Nanobody design against a DUF5655 domain-containing protein

The target was a DUF5655 domain-containing protein from Sphingobacteriaceae, possibly a single domain of it.

Target sequence: MKDRVIKNDWRTFDMPELCEVAKMNRALSKEEYQLLVCGFKPRDMDDRWFLYVQNDWVFLHRSWTGHCIFKLKLEVSSDNVILTDIHINRDSDQYRSVNLEADKDEVNSILTSLLGLIRSSFC

Starting nanobody sequence: QVQLQESGGGLVQPGGSLRLSCAASGSFSDSYVAGWYRQAPGKQRELVAAINAFGFTMYADSVKGRFTISRDNAKNTVYLQMNSLKPEDTAVYYCTAYDDVLDEKYWGQGTQVTVSS

Computed backbone of the complex, before any changes:
């Protein structure tokens, strides 16, 4: 197995105080969770996300500004893995969206795409 | 909108050096990452190097140690210093920039680099 991605593998900035918190409630399979904890480092200028998992949180940073745009709370139990809460960057200098439901759809799309890429890399 | 103009390409002997420049018109903000891709005949376009506003850099393995990317924000210009050139570096080199906040990507027209005896 490849080494898991950690925060210091990339230049990042923490989620600003100006953020929105909402419920997400996306279930993950055990396979999806195992892939997610491997993380993802951008491979070129077209990969727009750096992802790592730390202390039951999933962090999504824009590759090139390093801003934390989304972070998601993991709740792991014997039966279930669920992304329960989403924190969304609302500093308009860092992230332009203001639409919660569009952001949730975007995160679901990002996660689906990144899980596919991580699976292909044999983590 | 940003327009990108490359310069500095040309013909060089193996082992030689070239410096590519990419000048940007318009606004070049802290949100931009800029860099170079190259494409040789019959090959897929590949990343060469990228640099963001904070000086973070990325290099293809094939050029690491030989090429250096830098930027001069006051001049809205990105440079690629290419040393120890090999025939395998022969390609059209494209400057590109990407605004990670606005989700906007820009390409130059390309400049030919030929490494040949």

The site consisted mostly of target loops, around D9–F13, P42–R48, R62–T65 and D93–R96, where hydrophobic side chains lay among charged ones. Numbering is sequential along each chain rather than by an antibody scheme. All structures and effects on binding were computed, and none was measured in a laboratory. Each trial began from the parent sequence, meaning the best design up to that point.

Trial 1. G35→F replaced a CDR1 glycine that only grazed target M45. The mutation was predicted to be a major setback. No reliable binding pose emerged, possibly because there was no room for a ring so close to target M45.

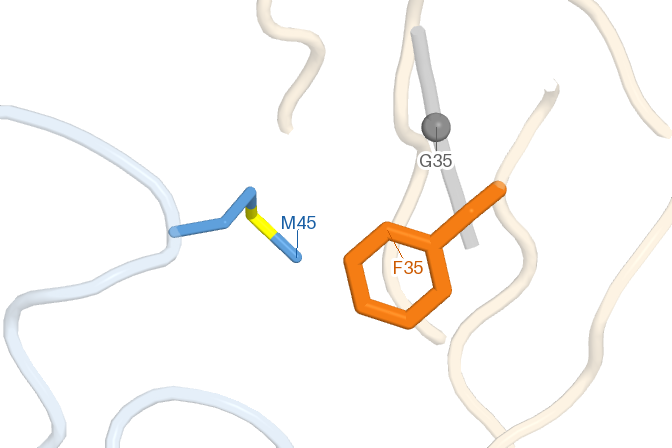
G35→F beside target M45, with the old side chain in gray, the new one in orange and the target in blue. These views use one predicted model apiece and draw its polar contacts as dashes; the discussion ignores those that don't recur across predictions.

Trial 2. S31→M, D100→E, L102→I and D103→N were combined. Binder D100 had hydrogen-bonded to target R62, W64 and T65, and binder D103 had formed a salt bridge with target R48. Binder S31 and L102 had brushed target T65 and R96, respectively. This form was modelled to grip the target less tightly. It could not be placed with confidence, and disruption of CDR3's polar contacts was only one possible cause.

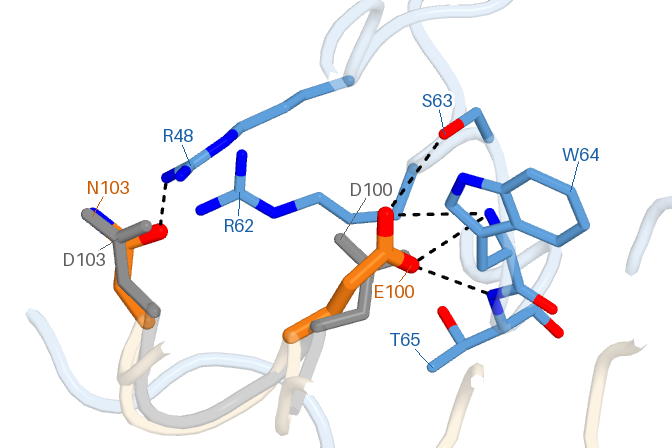
D100→E and D103→N with target R48, R62, W64 and T65.

Trial 3. F56→Q removed a CDR2 ring that lay against target W10 and W64. The variant's predicted affinity was much higher than that of the parent sequence, which it replaced. The glutamine made only faint contact with target W10 and R11, suggesting that a flexible polar side chain suited this spot better than a bulky ring.

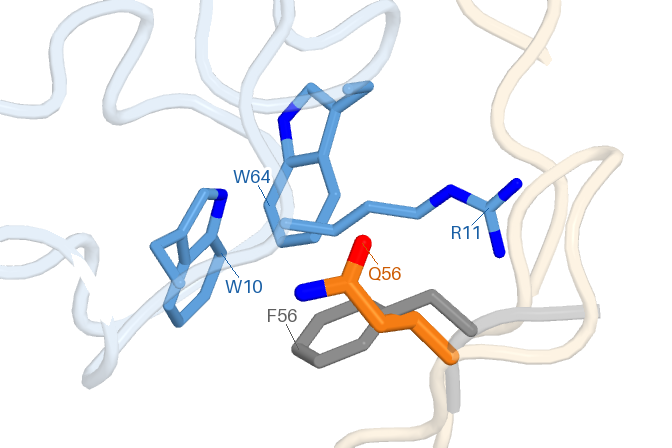
F56→Q with target W10, R11 and W64.

Trial 4. Q56→W exchanged that glutamine, lightly touching target W10 and R11, for tryptophan. The variant was computed to be a weaker binder than the parent sequence. The indole rested against target R11, W64, T65 and G66, while binder Y98 lost contact with target W64. Its bulk may have shifted the fit unfavorably despite the added contacts.

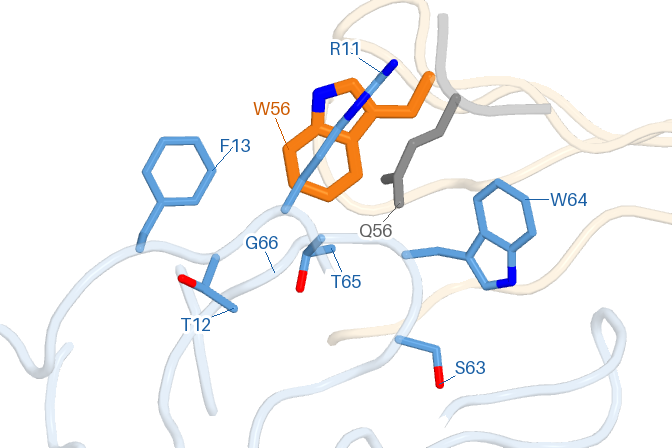
Q56→W with target R11, W64, T65 and G66.

Trial 5. V33→A, Q56→Y, A97→Y and D100→L were made together. Binder V33 had sat against target M45 and W64, and binder D100 had hydrogen-bonded to the backbone of target W64 and T65. Binder Q56 had skimmed target W10 and R11, and binder A97 target M45. The prediction was that binding would be severely compromised. No trustworthy pose resulted. Crowding or leucine's lack of a polar group may have contributed, but neither was isolated.

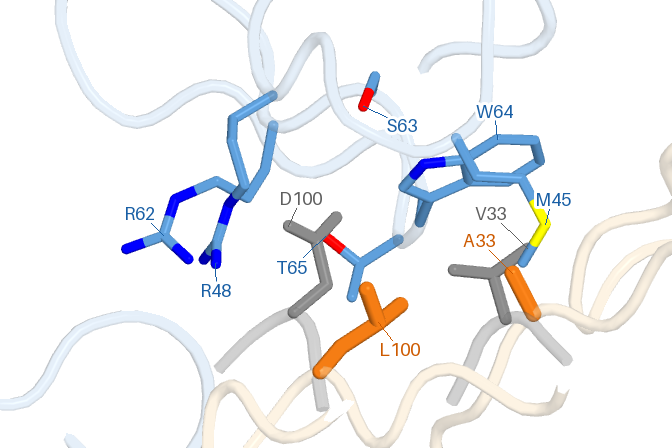
D100→L and V33→A with target M45, R62, W64 and T65.

Trial 6. N52→D altered a CDR2 asparagine that hydrogen-bonded to the backbone of target W64. Computed affinity turned out lower. The aspartate formed a salt bridge with target R11 and touched target W64, but the backbone bond was gone. Aspartate lacks the amide's hydrogen-bond donor, and the ion pair probably did not repay the cost of partly burying a charge.

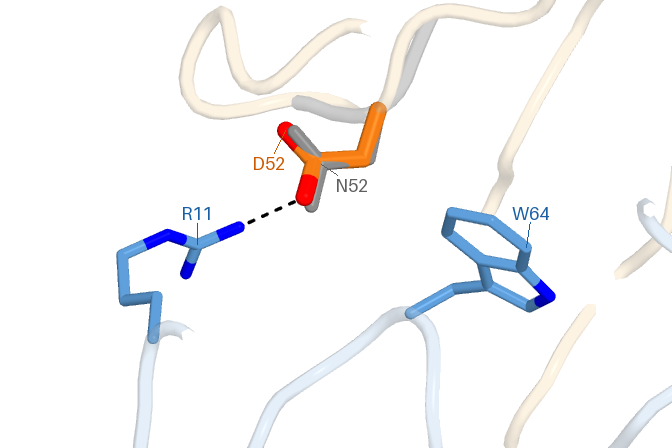
N52→D with target R11 and W64.

Trial 7. A34→G removed a CDR1 methyl group from a residue in marginal contact with target M45. It was likely a large setback, according to the prediction. That contact persisted, but binder L47 lost target M45, and binder N52 and Y98 lost their interactions with target W64. The alanine may have supported the fold that positioned these residues.

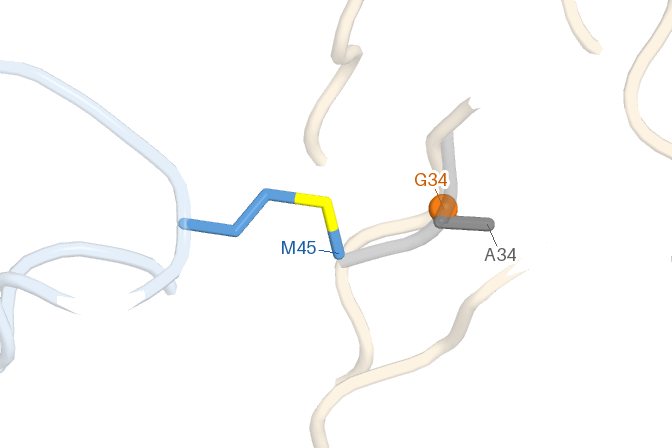
A34→G with target M45.

Trial 8. L102→I reshaped a CDR3 side chain that leaned on target R96. The isoleucine form was predicted to hold the target less tightly. It still met target R96, while packing against target W64 was gained by binder N52 and lost by binder Y98. Branching nearer the backbone may have nudged CDR3, though the contacts gave no clear explanation.

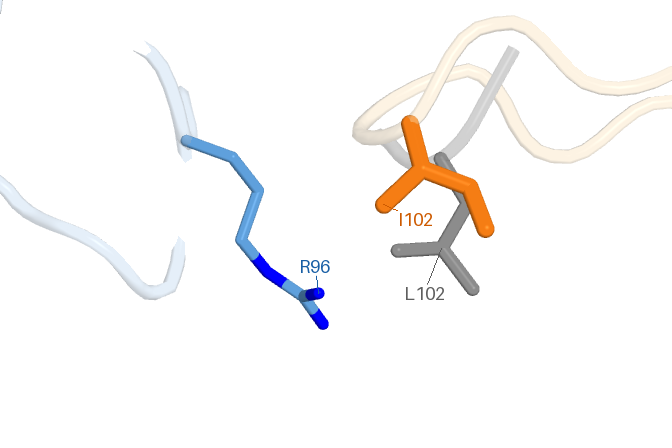
L102→I with target R96.

Trial 9. M58→I changed a CDR2 residue lying against target P42, R43, D44 and W64. The variant's modelled affinity was higher, and it became the parent sequence. Isoleucine traded target P42 for W10 and kept the rest, although binder L47 lost contact with target M45. A shorter, stiffer hydrophobic side chain plausibly fitted better beside the target's tryptophans.

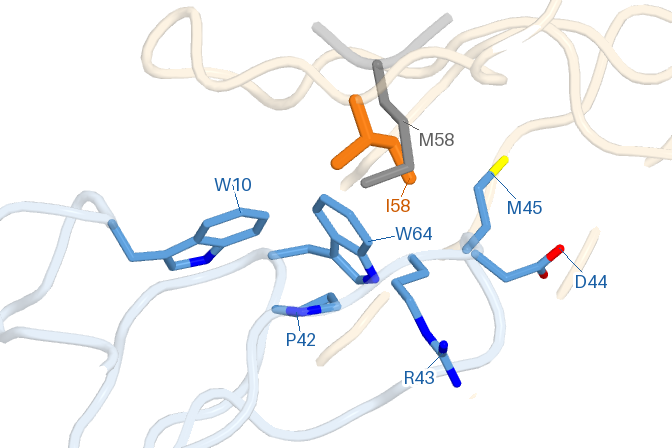
M58→I with target W10, P42, R43, D44 and W64.

Trial 10. N52→L, F54→N, I58→V and V101→Q were combined. Binder N52 had bonded to the backbone of target W64, and binder F54 had covered target R11, F13 and T65. Binder I58 had met target W10, R43, D44 and W64, while binder V101 made only glancing contacts, including target Q94. The variant was predicted to be a far weaker binder. Its pose was uncertain, and lost CDR2 packing was a plausible but unproven cause.

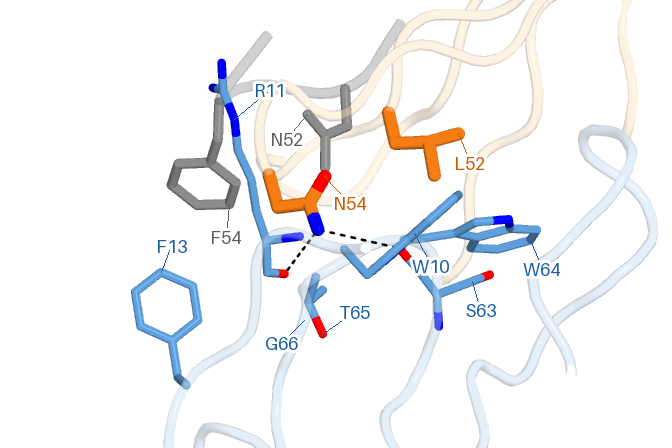
F54→N and N52→L with target R11, F13, W64 and T65.

Trial 11. A34→L enlarged the CDR1 residue that just reached target M45. Binding was expected to be compromised by this mutation. Leucine likewise hardly touched the target, and framework Y37 lost its hydrogen bond to the backbone of target M45. As with glycine, the effect seemed indirect, passing through neighboring binder residues.

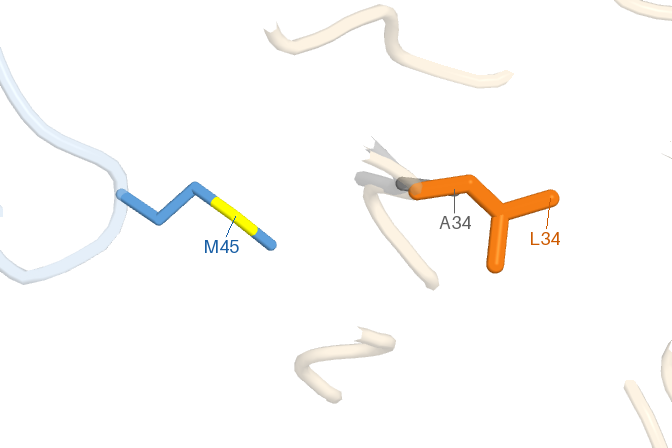
A34→L with target M45.

Trial 12. N52→D was tried on the parent sequence that now carried I58, where the asparagine both packed against target W64 and bonded to its backbone. Predicted affinity came out lower. Aspartate again gave up that bond and paired with target R11. Binder D100 switched its salt bridge from target R48 to R62, and binder F54 lost target F13. A negative charge here appeared unfavorable in both backgrounds.

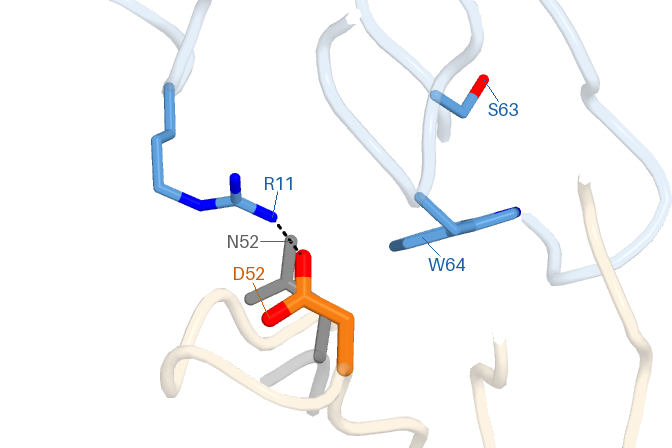
N52→D with target R11, S63 and W64.

Trial 13. D30→V, F54→T, T96→V and D103→N were made together. In that order, the old residues had contacted target W64 (faintly), the target R11/F13/T65 patch, target M45 and target R48. The set was computed to be a setback. Binder V30 had no steady contact, while V96 and N103 kept their partners. Binder T54 touched target F13 and bonded through its own backbone to target R11. Both it and binder D100 lacked the earlier contacts with target T65, which may have mattered, but no mutation could be singled out.

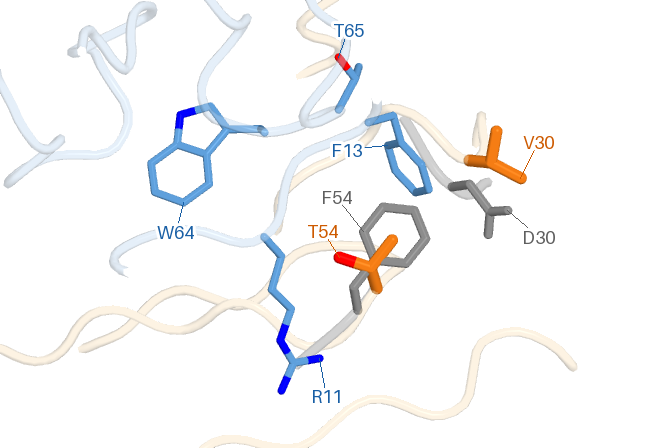
F54→T and D30→V with target R11, F13, W64 and T65.

Trial 14. V33→A trimmed a CDR1 side chain that rested on target M45 and W64. The alanine form was modelled to grip about as tightly, and the parent sequence was kept. Alanine reached only target W64, which binder A50 now also touched, and binder F54 and V101 gained contacts with target R11 and Q94, respectively. These gains perhaps offset the loss.

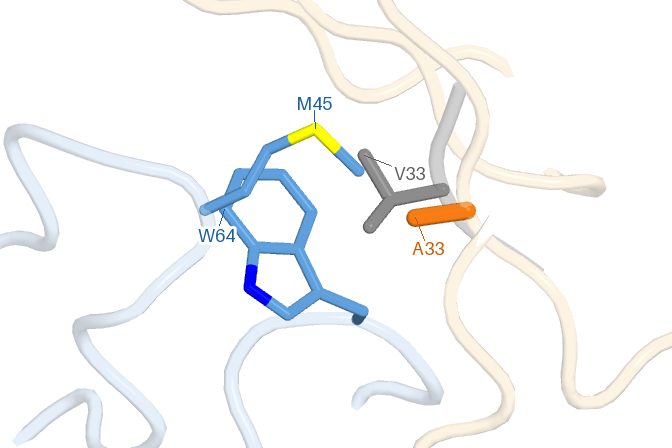
V33→A with target M45 and W64.

Trial 15. S31→A removed the hydroxyl from a CDR1 residue that brushed target T65. The variant's predicted affinity was about the same as that of the parent sequence, which stayed in place. Alanine made the same faint contact, so the hydroxyl seemingly contributed little.

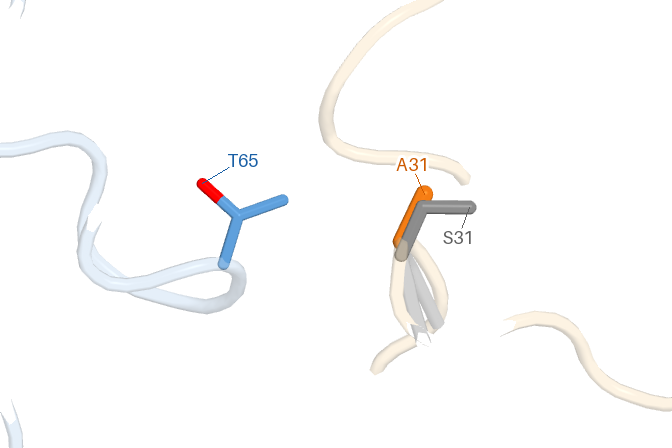
S31→A with target T65.

Trial 16. V33→A, A34→L, F54→Y and K105→R were combined. Binder V33 had touched target M45 and W64, and binder A34 had grazed target M45. Binder F54 had covered target R11, F13 and T65, and binder K105 had formed a salt bridge with target D46. Computed affinity turned out higher, and all four mutations were carried forward. Binder R105 kept the salt bridge and added a hydrogen bond to the backbone of target M45. Binder Y54 retained target R11 and F13, binder A33 retained target W64, and binder L34 stayed marginal. Binder D100 exchanged target T65 for S63, and binder N52 lost its backbone bond. Since V33→A alone had been neutral and A34→L alone unfavorable, the gain probably came from F54→Y, K105→R or the combination.

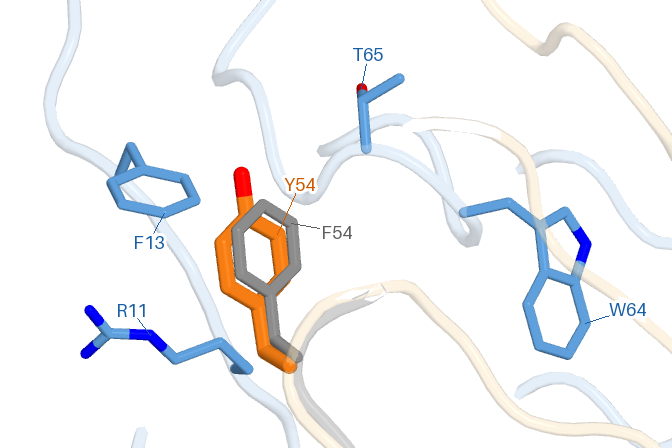
F54→Y with target R11, F13, W64 and T65.

The best design came from trial 16 and carried V33→A, A34→L, F54→Y, F56→Q, M58→I and K105→R. It was predicted to bind far better than the starting nanobody, with a confidently modelled interface.

Final sequence: QVQLQESGGGLVQPGGSLRLSCAASGSFSDSYALGWYRQAPGKQRELVAAINAYGQTIYADSVKGRFTISRDNAKNTVYLQMNSLKPEDTAVYYCTAYDDVLDERYWGQGTQVTVSS

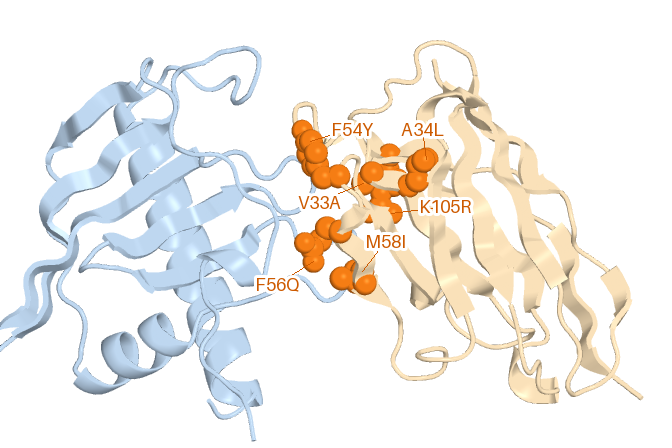
The final complex, with the target in pale blue, the binder in pale orange and side chains that differ from the start as orange spheres.

The predictions favored a binder that surrounded target M45 and W64 with compact side chains at A33, A50, I58 and T96, flanked by tyrosines Y37 and Y98. In CDR2, the clearest preferences were polar glutamine at 56, which in the final model bonded to the backbone of target R11, and isoleucine at 58. Every parent sequence also had an aromatic ring at binder position 54, against target R11 and F13.

Around this center, the favored design matched charges, pairing binder D100 and D103 with target R48 and binder R105 with target D46. These binder positions, like 54, were never mutated alone, so their requirements were less certain.

The predictions argued against binder phenylalanine at 35, large aromatics at 56, aspartate at 52, isoleucine at 102 and glycine at 34, where leucine was accepted only alongside other mutations. Added contacts or a new salt bridge were not enough in themselves to improve predicted binding.